Minibinder substitutions against a Chloroflexota response regulator

The target was a response regulator from Chloroflexota, possibly a single domain of the full protein.

Target sequence: MKKILLIEDVADTVELVRRILTSRGYEFLHAPDAETGLRSALEFMPDLILLDLGLPDYDGQTLAGWIHNEKILLSTPLIAFTAWPEETAREMVNSYGFTGYISKPIVNVNAFVERVVSFIK

Starting binder, 89 residues: MSREGLSEEEEEALRERIRRLFRLDRELRRKIREELRRRRPSEEDEEAEMREIFDEIFPEFPEEDQELIRKIFDSPSFRLSVLHEYRAQ

Predicted complex (target, then binder):
């Protein structure tokens, strides 16, 4: 029903997020790099994008810029999914126009889901 | 966007558009960073120097790519990212 795209290259993280989100009734979409991520976003029009900042082909903040250059994606929540300290993550959100951030690693499944849901309108 | 999805031709066009975007972004980023390293502007002058560099290298791109190259450079996220990468070295 609601579609969530995770742009992430770390397989263990992808599998964990997939299990959590599908168990809660979300359609899970995955892209392993920035190029595939942008293409998937345009092709499938997800309801939310979780974007890892340390992608193999581009830094996530550059990809955020490309997503924002696509008018049909401007209303799509774009969430930095990052292990960075909270202060740094907050600065990144402000500088690159992310909707918000969610910390890695996932230590509380229910808190993670509540956080994701809070960004989906 | 239809329920039927994209045709095979439309999918290939999207793939090529995205591939071209990433190739040009990477090339533009590389050229700007190389010039910033050579010129070593003061921190106060970095953004102005980057714009001057862009004006000098822009004509070097094929005419068919120039519209997209300008769109890439006009993105604030692109310019901020280039400066972040340059400063991290």
């Amino acid at each position: 029903m609601k579609k969530i795209l995770l742009i992430e290259d770390v397989a263990d993280t992808v599998e964990l997020v997939r299990r959590i989100l599908t168990s809660r009734g979300y359609e899970f979409l995955h892209a392993p790099d920035a190029e595939t991520g942008l293409r998937s976003a345009l092709e499938f029009m997800p309801d939310l994008i979780l974007l890892d900042l340390g992608l193999p082909d581009y830094d996530g903040q550059t990809l955020a810029g490309w997503i924002h250059n696509e008018k049909i994606l401007l209303s799509t929540p774009l969430i930095a999914f990052t292990a960075w300290p909270e202060e740094t993550a907050r600065e990144m959100v402000n500088s690159y126009g992310f909707t918000g951030y969610i910390s890695k690693p996932i230590v509380n499944v229910n808190a993670f889901v509540e956080r994701v849901v809070s960004f989906i309108k | 966007m239809s329920r039927e999805g994209l045709s095979e031709e439309e999918e290939e066009a999207l793939r090529e558009r995205i591939r071209r975007l990433f190739r040009l972004d990477r090339e533009l980023r590389r050229k700007i960073r190389e010039e910033l390293r050579r010129r070593r502007p003061s921190e106060e002058d970095e953004e102005a120097e980057m714009r001057e560099i862009f004006d000098e290298i822009f004509p070097e791109f094929p005419e068919e790519d120039q519209e997209l190259i300008r769109k890439i450079f006009d993105s604030p996220s692109f310019r901020l990212s280039v400066l972040h990468e340059y400063r991290a070295q």

The site on the target combined nonpolar and aromatic side chains (Ala34, Leu38, Leu42, Met45, Tyr58, Trp66, Tyr96) with polar and charged ones (Glu35, Arg39, Glu43, Asp59, Thr62, Glu70). The starting binder met it mainly through helices 1 and 4.

All structures and binding outcomes described here were computed, and none was measured. Each mutant was made from, and compared with, the best design so far, called the reference, which at first was the starting binder. Substitutions always refer to the binder.

1. Met1Ile, Phe22Tyr and Ser75Gln gave a far poorer predicted binder, which could not be placed reliably on the target. In the reference, Phe22 of helix 1 lay against target Ala34, Glu35, Leu38 and Tyr58, while loop residues Met1 and Ser75 met target Met45 and, faintly, Asn69. Burying a tyrosine hydroxyl may have been costly, but its effect was not separated from the other changes.

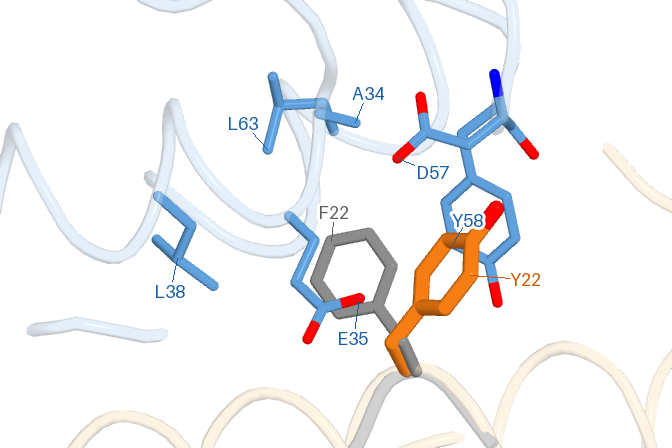
Phe22Tyr overlaid on the reference pose, with the old side chain gray, the new one orange, and target residues including Ala34, Glu35, Leu38 and Tyr58 blue. These views use one predicted model apiece and draw its polar contacts as dashes; a bond that most other predictions lack is treated as absent in the text.

2. With Asp25Gly and Ser81Val, computed binding went down sharply, and no dependable complex emerged. Asp25 in helix 1 had hydrogen-bonded to target Tyr58 and Trp66, and Ser81 in helix 4 to target Asp59 and Thr62. Neither replacement offered a hydrogen-bonding side chain, and glycine may also have loosened the helix.

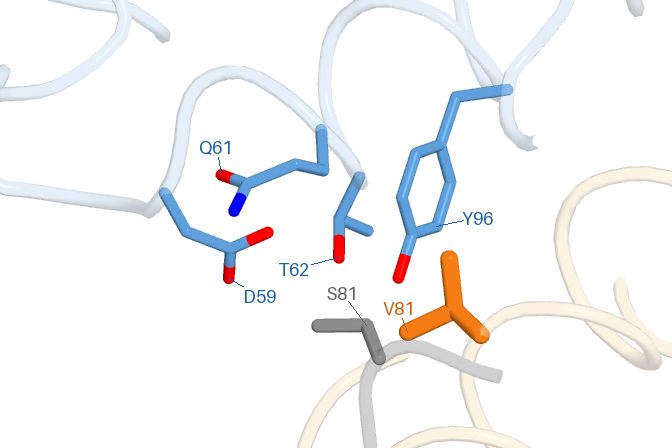
Ser81Val beside target Asp59, Gln61, Thr62 and Tyr96.

3. Arg19Met, Leu21Phe and Phe22Ser, all in helix 1, were strongly disfavored by the calculation. Leu21 had rested on target Trp66, whereas Arg19 only grazed target Glu35. The mutant's position was uncertain, but serine probably left empty the space that the Phe22 ring had filled.

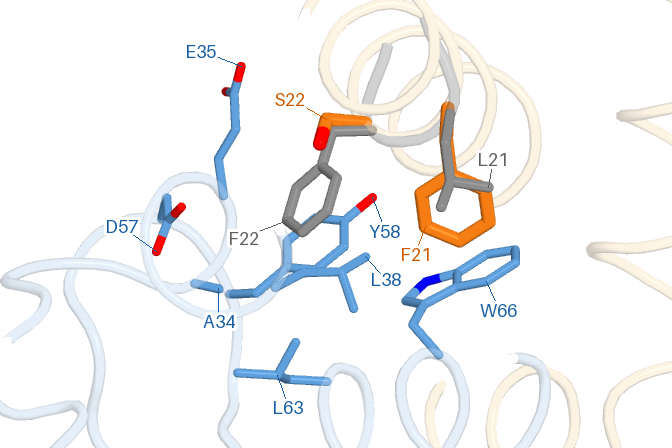
Phe22Ser and Leu21Phe overlaid on the reference pose, near target Leu38, Tyr58 and Trp66.

4. The mutant carrying Ile18Met, Arg19Asn and Phe22Ile was predicted to bind far worse and had no well-defined placement. Ile18 in helix 1 had fitted against target Glu35, Leu38 and Arg39. Binder positions 18 and 22 both stayed hydrophobic, which suggested that shape mattered there too, although Asn19, a poor helix former, could have contributed.

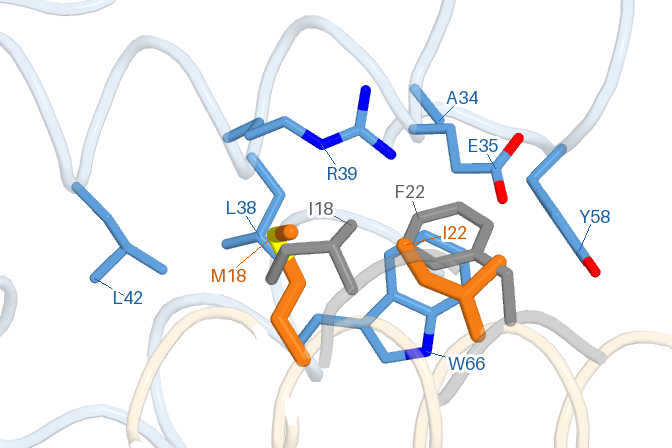
Ile18Met and Phe22Ile facing target Glu35, Leu38, Arg39 and Tyr58.

5. Glu11Gln, Ile72Arg and Leu80Phe lowered computed binding greatly, leaving the complex unresolved. Glu11 had sat near the like-charged target Glu43, Ile72 of helix 3 on target Trp66, and Leu80 of helix 4 on target Tyr96. Any relief of repulsion was apparently outweighed, perhaps by the bulkier side chains beside the two aromatic rings.

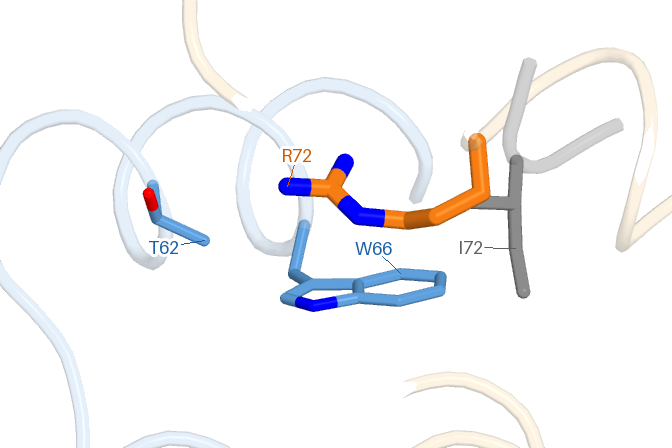
Ile72Arg near target Thr62 and Trp66.

6. Ser2Pro, Ile69Val and Leu80Lys gave a far better predicted binder, which became the reference. Position 2 in the opening loop and position 69 in helix 3 had no persistent target contact before or after, and Lys80 only brushed target Tyr96, where leucine had packed. Elsewhere, binder Arg29 gained a salt bridge to target Asp59 and the Ser77 backbone gained a hydrogen bond to target Thr62, while Asp25 lost its bond to target Trp66. The gain may have come from a resettling of helix 4, but no single substitution could be credited.

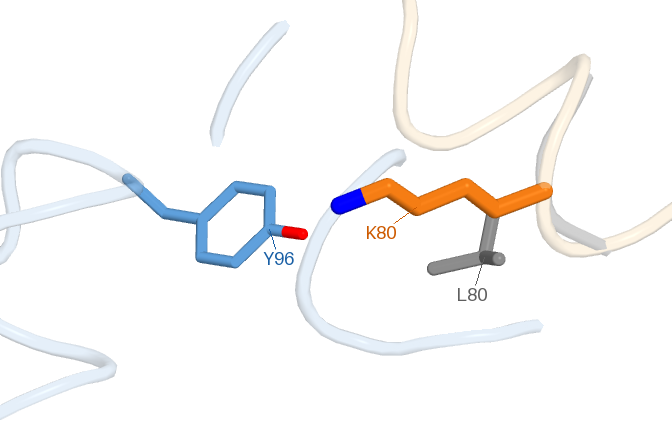
Leu80Lys beside target Tyr96, with the earlier binder overlaid on the mutant's pose.

7. Together, Arg19Trp, Arg29Phe and Lys80Gly were predicted to bind much worse, with no trustworthy arrangement of the chains. Phenylalanine could not keep the salt bridge from Arg29, in helix 1, to target Asp59. Arg19 and Lys80 had touched the target only lightly, though tryptophan's bulk or glycine's flexibility might also have hurt.

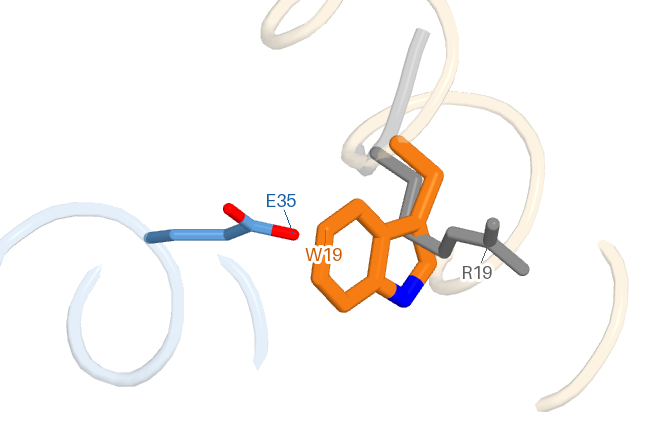
Arg19Trp overlaid on the reference pose, next to target Glu35.

8. For Ile18Arg, Arg29Phe and Lys80Leu, computed binding fell steeply, and the new contacts could not be assigned. The salt-bridging Arg29 was again removed. In addition, a positive charge replaced the isoleucine lying against target Leu38 and Arg39, plausibly spoiling nonpolar packing and repelling that arginine.

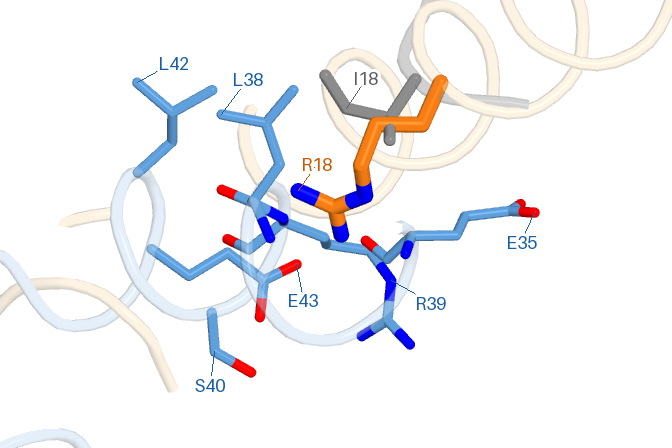
Ile18Arg overlaid on the reference pose, among target Glu35, Leu38, Arg39 and Leu42.

9. Pro2Ser, Ser77Ala and Lys80Leu were heavily disfavored by the calculation. Leu80 packed against target Tyr96 again, and Ala77 in helix 4 kept its contact with that ring but lacked serine's packing and backbone hydrogen bond to target Thr62. Two of these substitutions reversed changes from mutant 6, so the loss could have reflected those reversals more than the alanine.

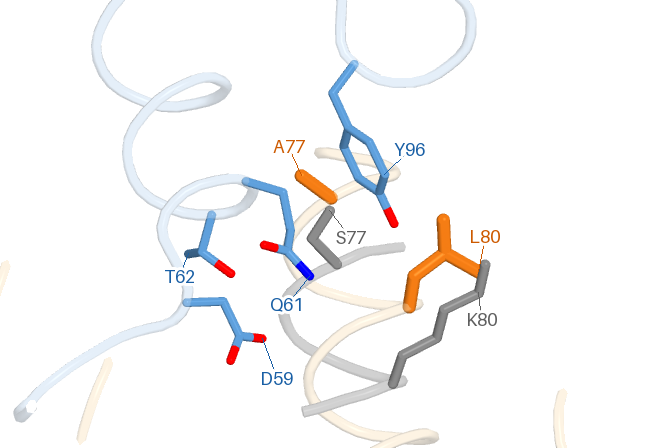
Ser77Ala and Lys80Leu near target Thr62 and Tyr96.

10. Arg3Trp, Leu21Lys and Phe78Gln made a much poorer predicted binder with no settled position. Loop residue Arg3 had hydrogen-bonded to the backbone of target Leu42 and leaned on target Met45, and the Phe78 backbone in helix 4 had bonded to target Thor62. Losing the arginine's bond, or placing a charge where Leu21 had covered target Trp66, were both possible causes.

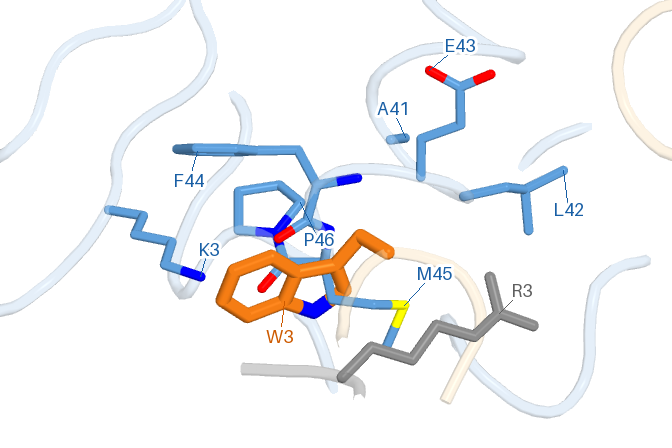
Arg3Trp overlaid on the reference pose, near target Leu42, Glu43 and Met45.

11. With Glu11His, Arg17Lys and Phe78Tyr, computed binding went far down. In helix 1, Lys17 preserved the salt bridge to target Glu70, His11 packed against target Glu43, and Arg15 gained a salt bridge to that same glutamate. However, Tyr78 lost the backbone hydrogen bond to target Thor62, and binder Leu6 came away from Glu43. These mixed changes did not readily explain so large a drop.

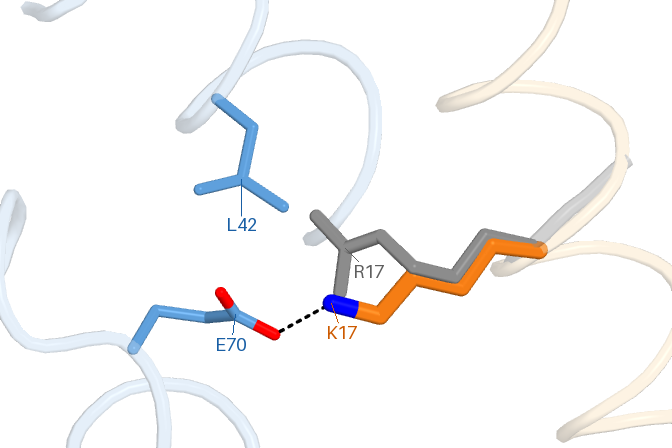
Arg17Lys with target Leu42 and Glu70.

12. The Ser75Thr and Ser81Val mutant was predicted to bind worse. Thr75 packed against target Gly65 and hydrogen-bonded to target Asn69, and binder Asp25 and Arg29 regained bonds to target Trp66 and Thr62, respectively. But Val81 merely lay against target Asp59, where serine had made a hydrogen bond, and the Ser77 backbone lost its bond to Thr62. The helix 4 bonds seemed to be worth more than the added contacts.

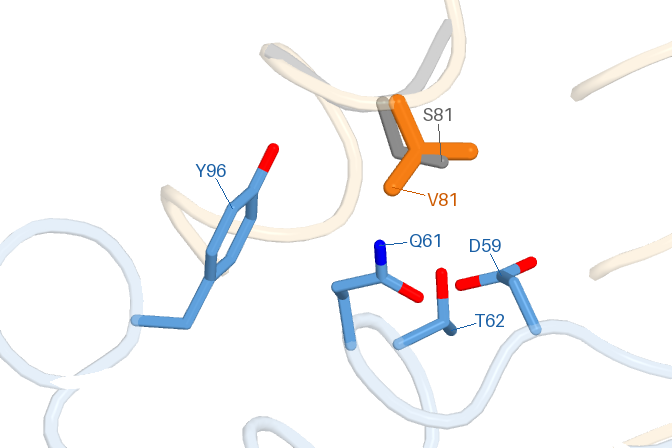
Ser81Val near target Asp59 and Thr62, with the earlier binder overlaid on the mutant's pose.

13. Leu14Trp, Lys71Tyr and Ser81Ile were disfavored by a wide margin in the calculation. In helix 1, Trp14 contacted target Arg39 and Leu42 instead of Leu42 and Glu43, while position 71 in helix 3 stayed on target Trp66. Ile81 exchanged serine's hydrogen bond to target Asp59 for packing against target Tyr96, and the Ser77 backbone bond to target Thor62 disappeared again. New contacts from binder Arg19, Phe22 and Asp25 apparently did not compensate.

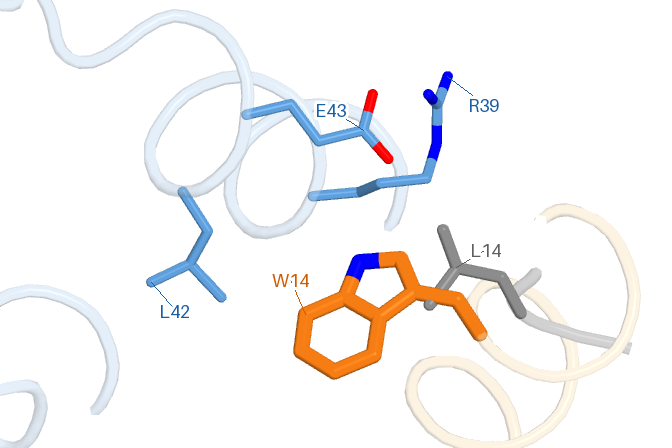
Leu14Trp beside target Arg39, Leu42 and Glu43, with the earlier binder overlaid on the mutant's pose.

14. Arg3Ser, Arg19Ala and Phe22Val sent computed binding sharply down, and the model found no convincing complex. Valine was probably too short to span target Ala34, Glu35 and Tyr58 as Phe22 had. This agreed with the earlier replacements of that ring, although two arginines were removed at the same time.

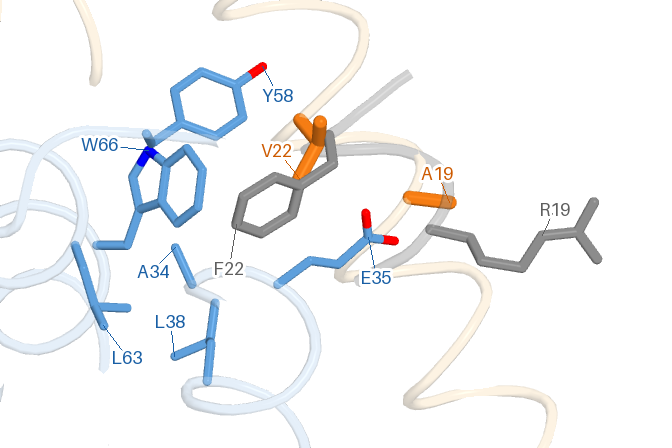
Phe22Val and Arg19Ala facing target Ala34, Glu35, Leu38 and Tyr58.

15. Combining Ile18Ala, Leu68Trp and Ser77Asn produced a far poorer predicted binder of uncertain placement. Alanine removed most of the side chain that had met target Glu35, Leu38 and Arg39, and asparagine may have crowded the space beside target Thr62 and Tyr96. Leu68 in helix 3 had made no lasting target contact, so the tryptophan's role was unclear.

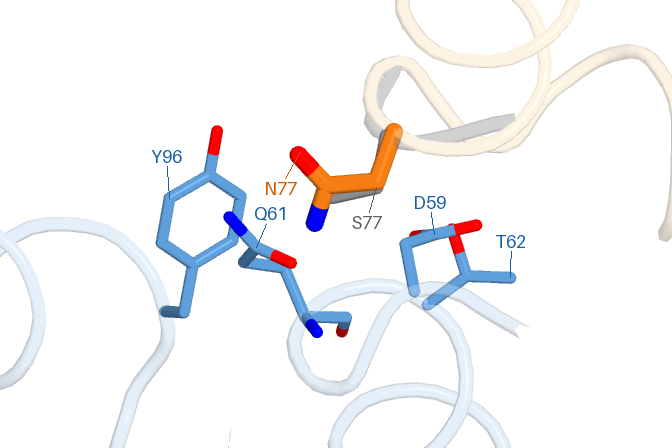
Ser77Asn overlaid on the reference pose, near target Gln61, Thr62 and Tyr96.

16. The Arg15Asn, Arg17Glu and Phe22Ile mutant was predicted to bind much worse and yielded no reliable interface. Arg15 had lain against target Arg39, and Arg17 had paired with target Glu70. The charge reversal likely turned that attraction into repulsion, on top of another loss of the Phe22 ring.

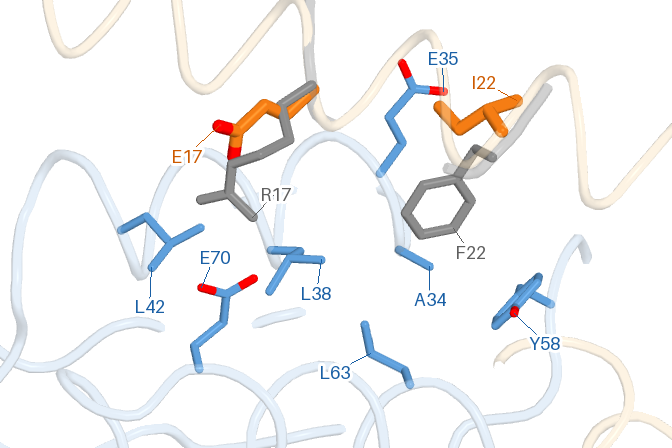
Phe22Ile and Arg17Glu overlaid on the reference pose, with target Leu38, Tyr58 and Glu70.

17. Arg3Ser, Ile72Gly and Ser77Ala were favored by the calculation, and this mutant became the reference. Ala77 kept the backbone hydrogen bond to target Thr62 and packed against target Gln61 as well as Thr62 and Tyr96. Ser3 gave up arginine's contacts with target Leu42 and Met45, and Gly72 scarcely reached target Trp66. The small, helix-favoring alanine was a plausible source of the gain, though it was not tested alone and had accompanied a loss in mutant 9, where Pro2 and Lys80 were absent.

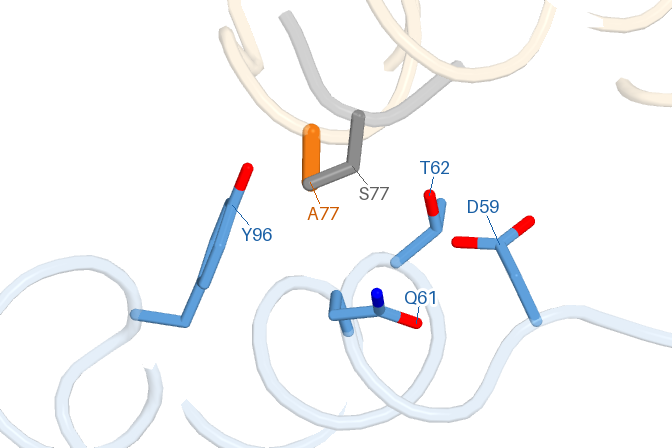
Ser77Ala among target Asp59, Gln61, Thr62 and Tyr96.

18. With Glu11Asp, Leu14Ala and Leu21His, computed binding dropped greatly, and the binder's position became indeterminate. Leu14 had covered target Arg39, Leu42 and Glu43, and Leu21 had rested on target Trp66. Shortening one leucine and making the other polar probably weakened the packing of helix 1, while Asp11 retained the negative charge that had sat near Glu43.

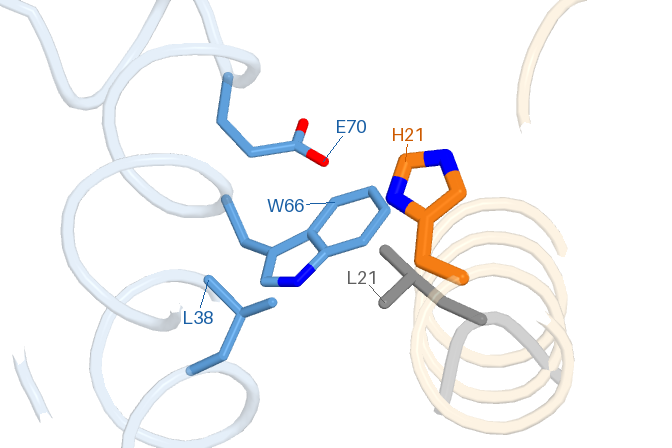
Leu21His near target Leu38, Trp66 and Glu70.

19. The Ser3Arg and Leu6Met mutant was predicted to bind better and became the reference. The restored Arg3 hydrogen-bonded to the backbone of target Leu42 and lay against target Glu43 and Met45. In the same binder loop, Met6 only skimmed Glu43, where leucine had packed. The arginine's contacts offered the likelier explanation, but the two substitutions were not separated.

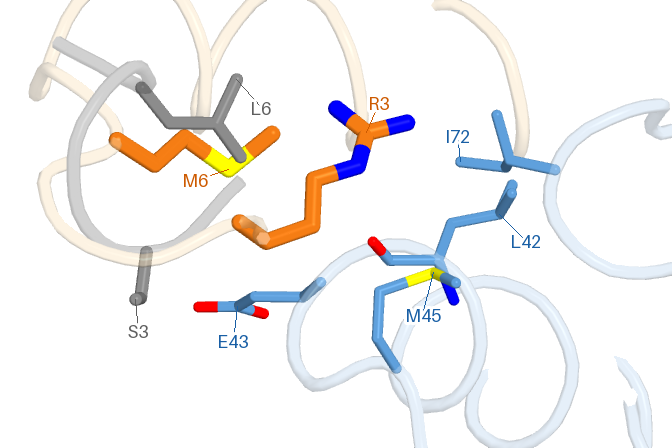
Ser3Arg and Leu6Met near target Leu42, Glu43 and Met45, with the earlier binder overlaid on the mutant's pose.

Mutant 19 was the best design overall, a far better predicted binder than the start, with a confidently modelled interface. It carried Ser2Pro, Leu6Met, Ile69Val, Ile72Gly, Ser77Ala and Leu80Lys.

Final binder: MPREGMSEEEEEALRERIRRLFRLDRELRRKIREELRRRRPSEEDEEAEMREIFDEIFPEFPEEDQELVRKGFDSPAFRKSVLHEYRAQ

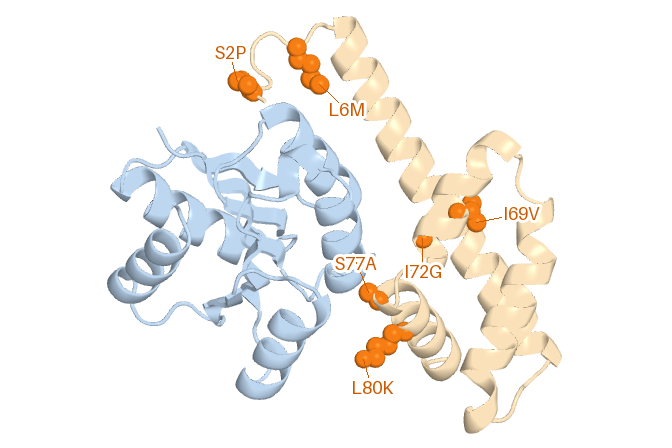
The final complex, with the target pale blue, the binder pale orange, and side chains that differ from the start as orange spheres.

Because every mutant combined substitutions, the preferences of individual positions remained inferences. The predictions favored a hydrophobic face on binder helix 1: Leu14 against target Leu42, Ile18 against target Leu38 and Arg39, Leu21 against target Trp66, and Phe22 among target Ala34, Glu35, Leu38 and Tyr58. Around that face they favored complementary polar groups, with Arg17 and Arg29 pairing with target Glu70 and Asp59, Asp25 bonding to target Tyr58, and Arg3 reaching the backbone of target Leu42.

On helix 4, the predictions favored a small residue at 77, backbone hydrogen bonds from 77 and 78 to target Thr62, a serine at 81 for target Asp59, and lysine at 80, which hydrogen-bonded to target Tyr96 in the final model. In helix 3, Leu68 and Lys71 covered target Trp66, and Ile72 was dispensable in that setting.

The calculation disfavored mutants that replaced Phe22, reshaped or added polarity to the rest of the hydrophobic face, removed the positive charge at 17 or 29, or put a branched nonpolar residue at 81. Extra contacts elsewhere did not rescue computed binding in mutants that lost a backbone hydrogen bond to target Thr62.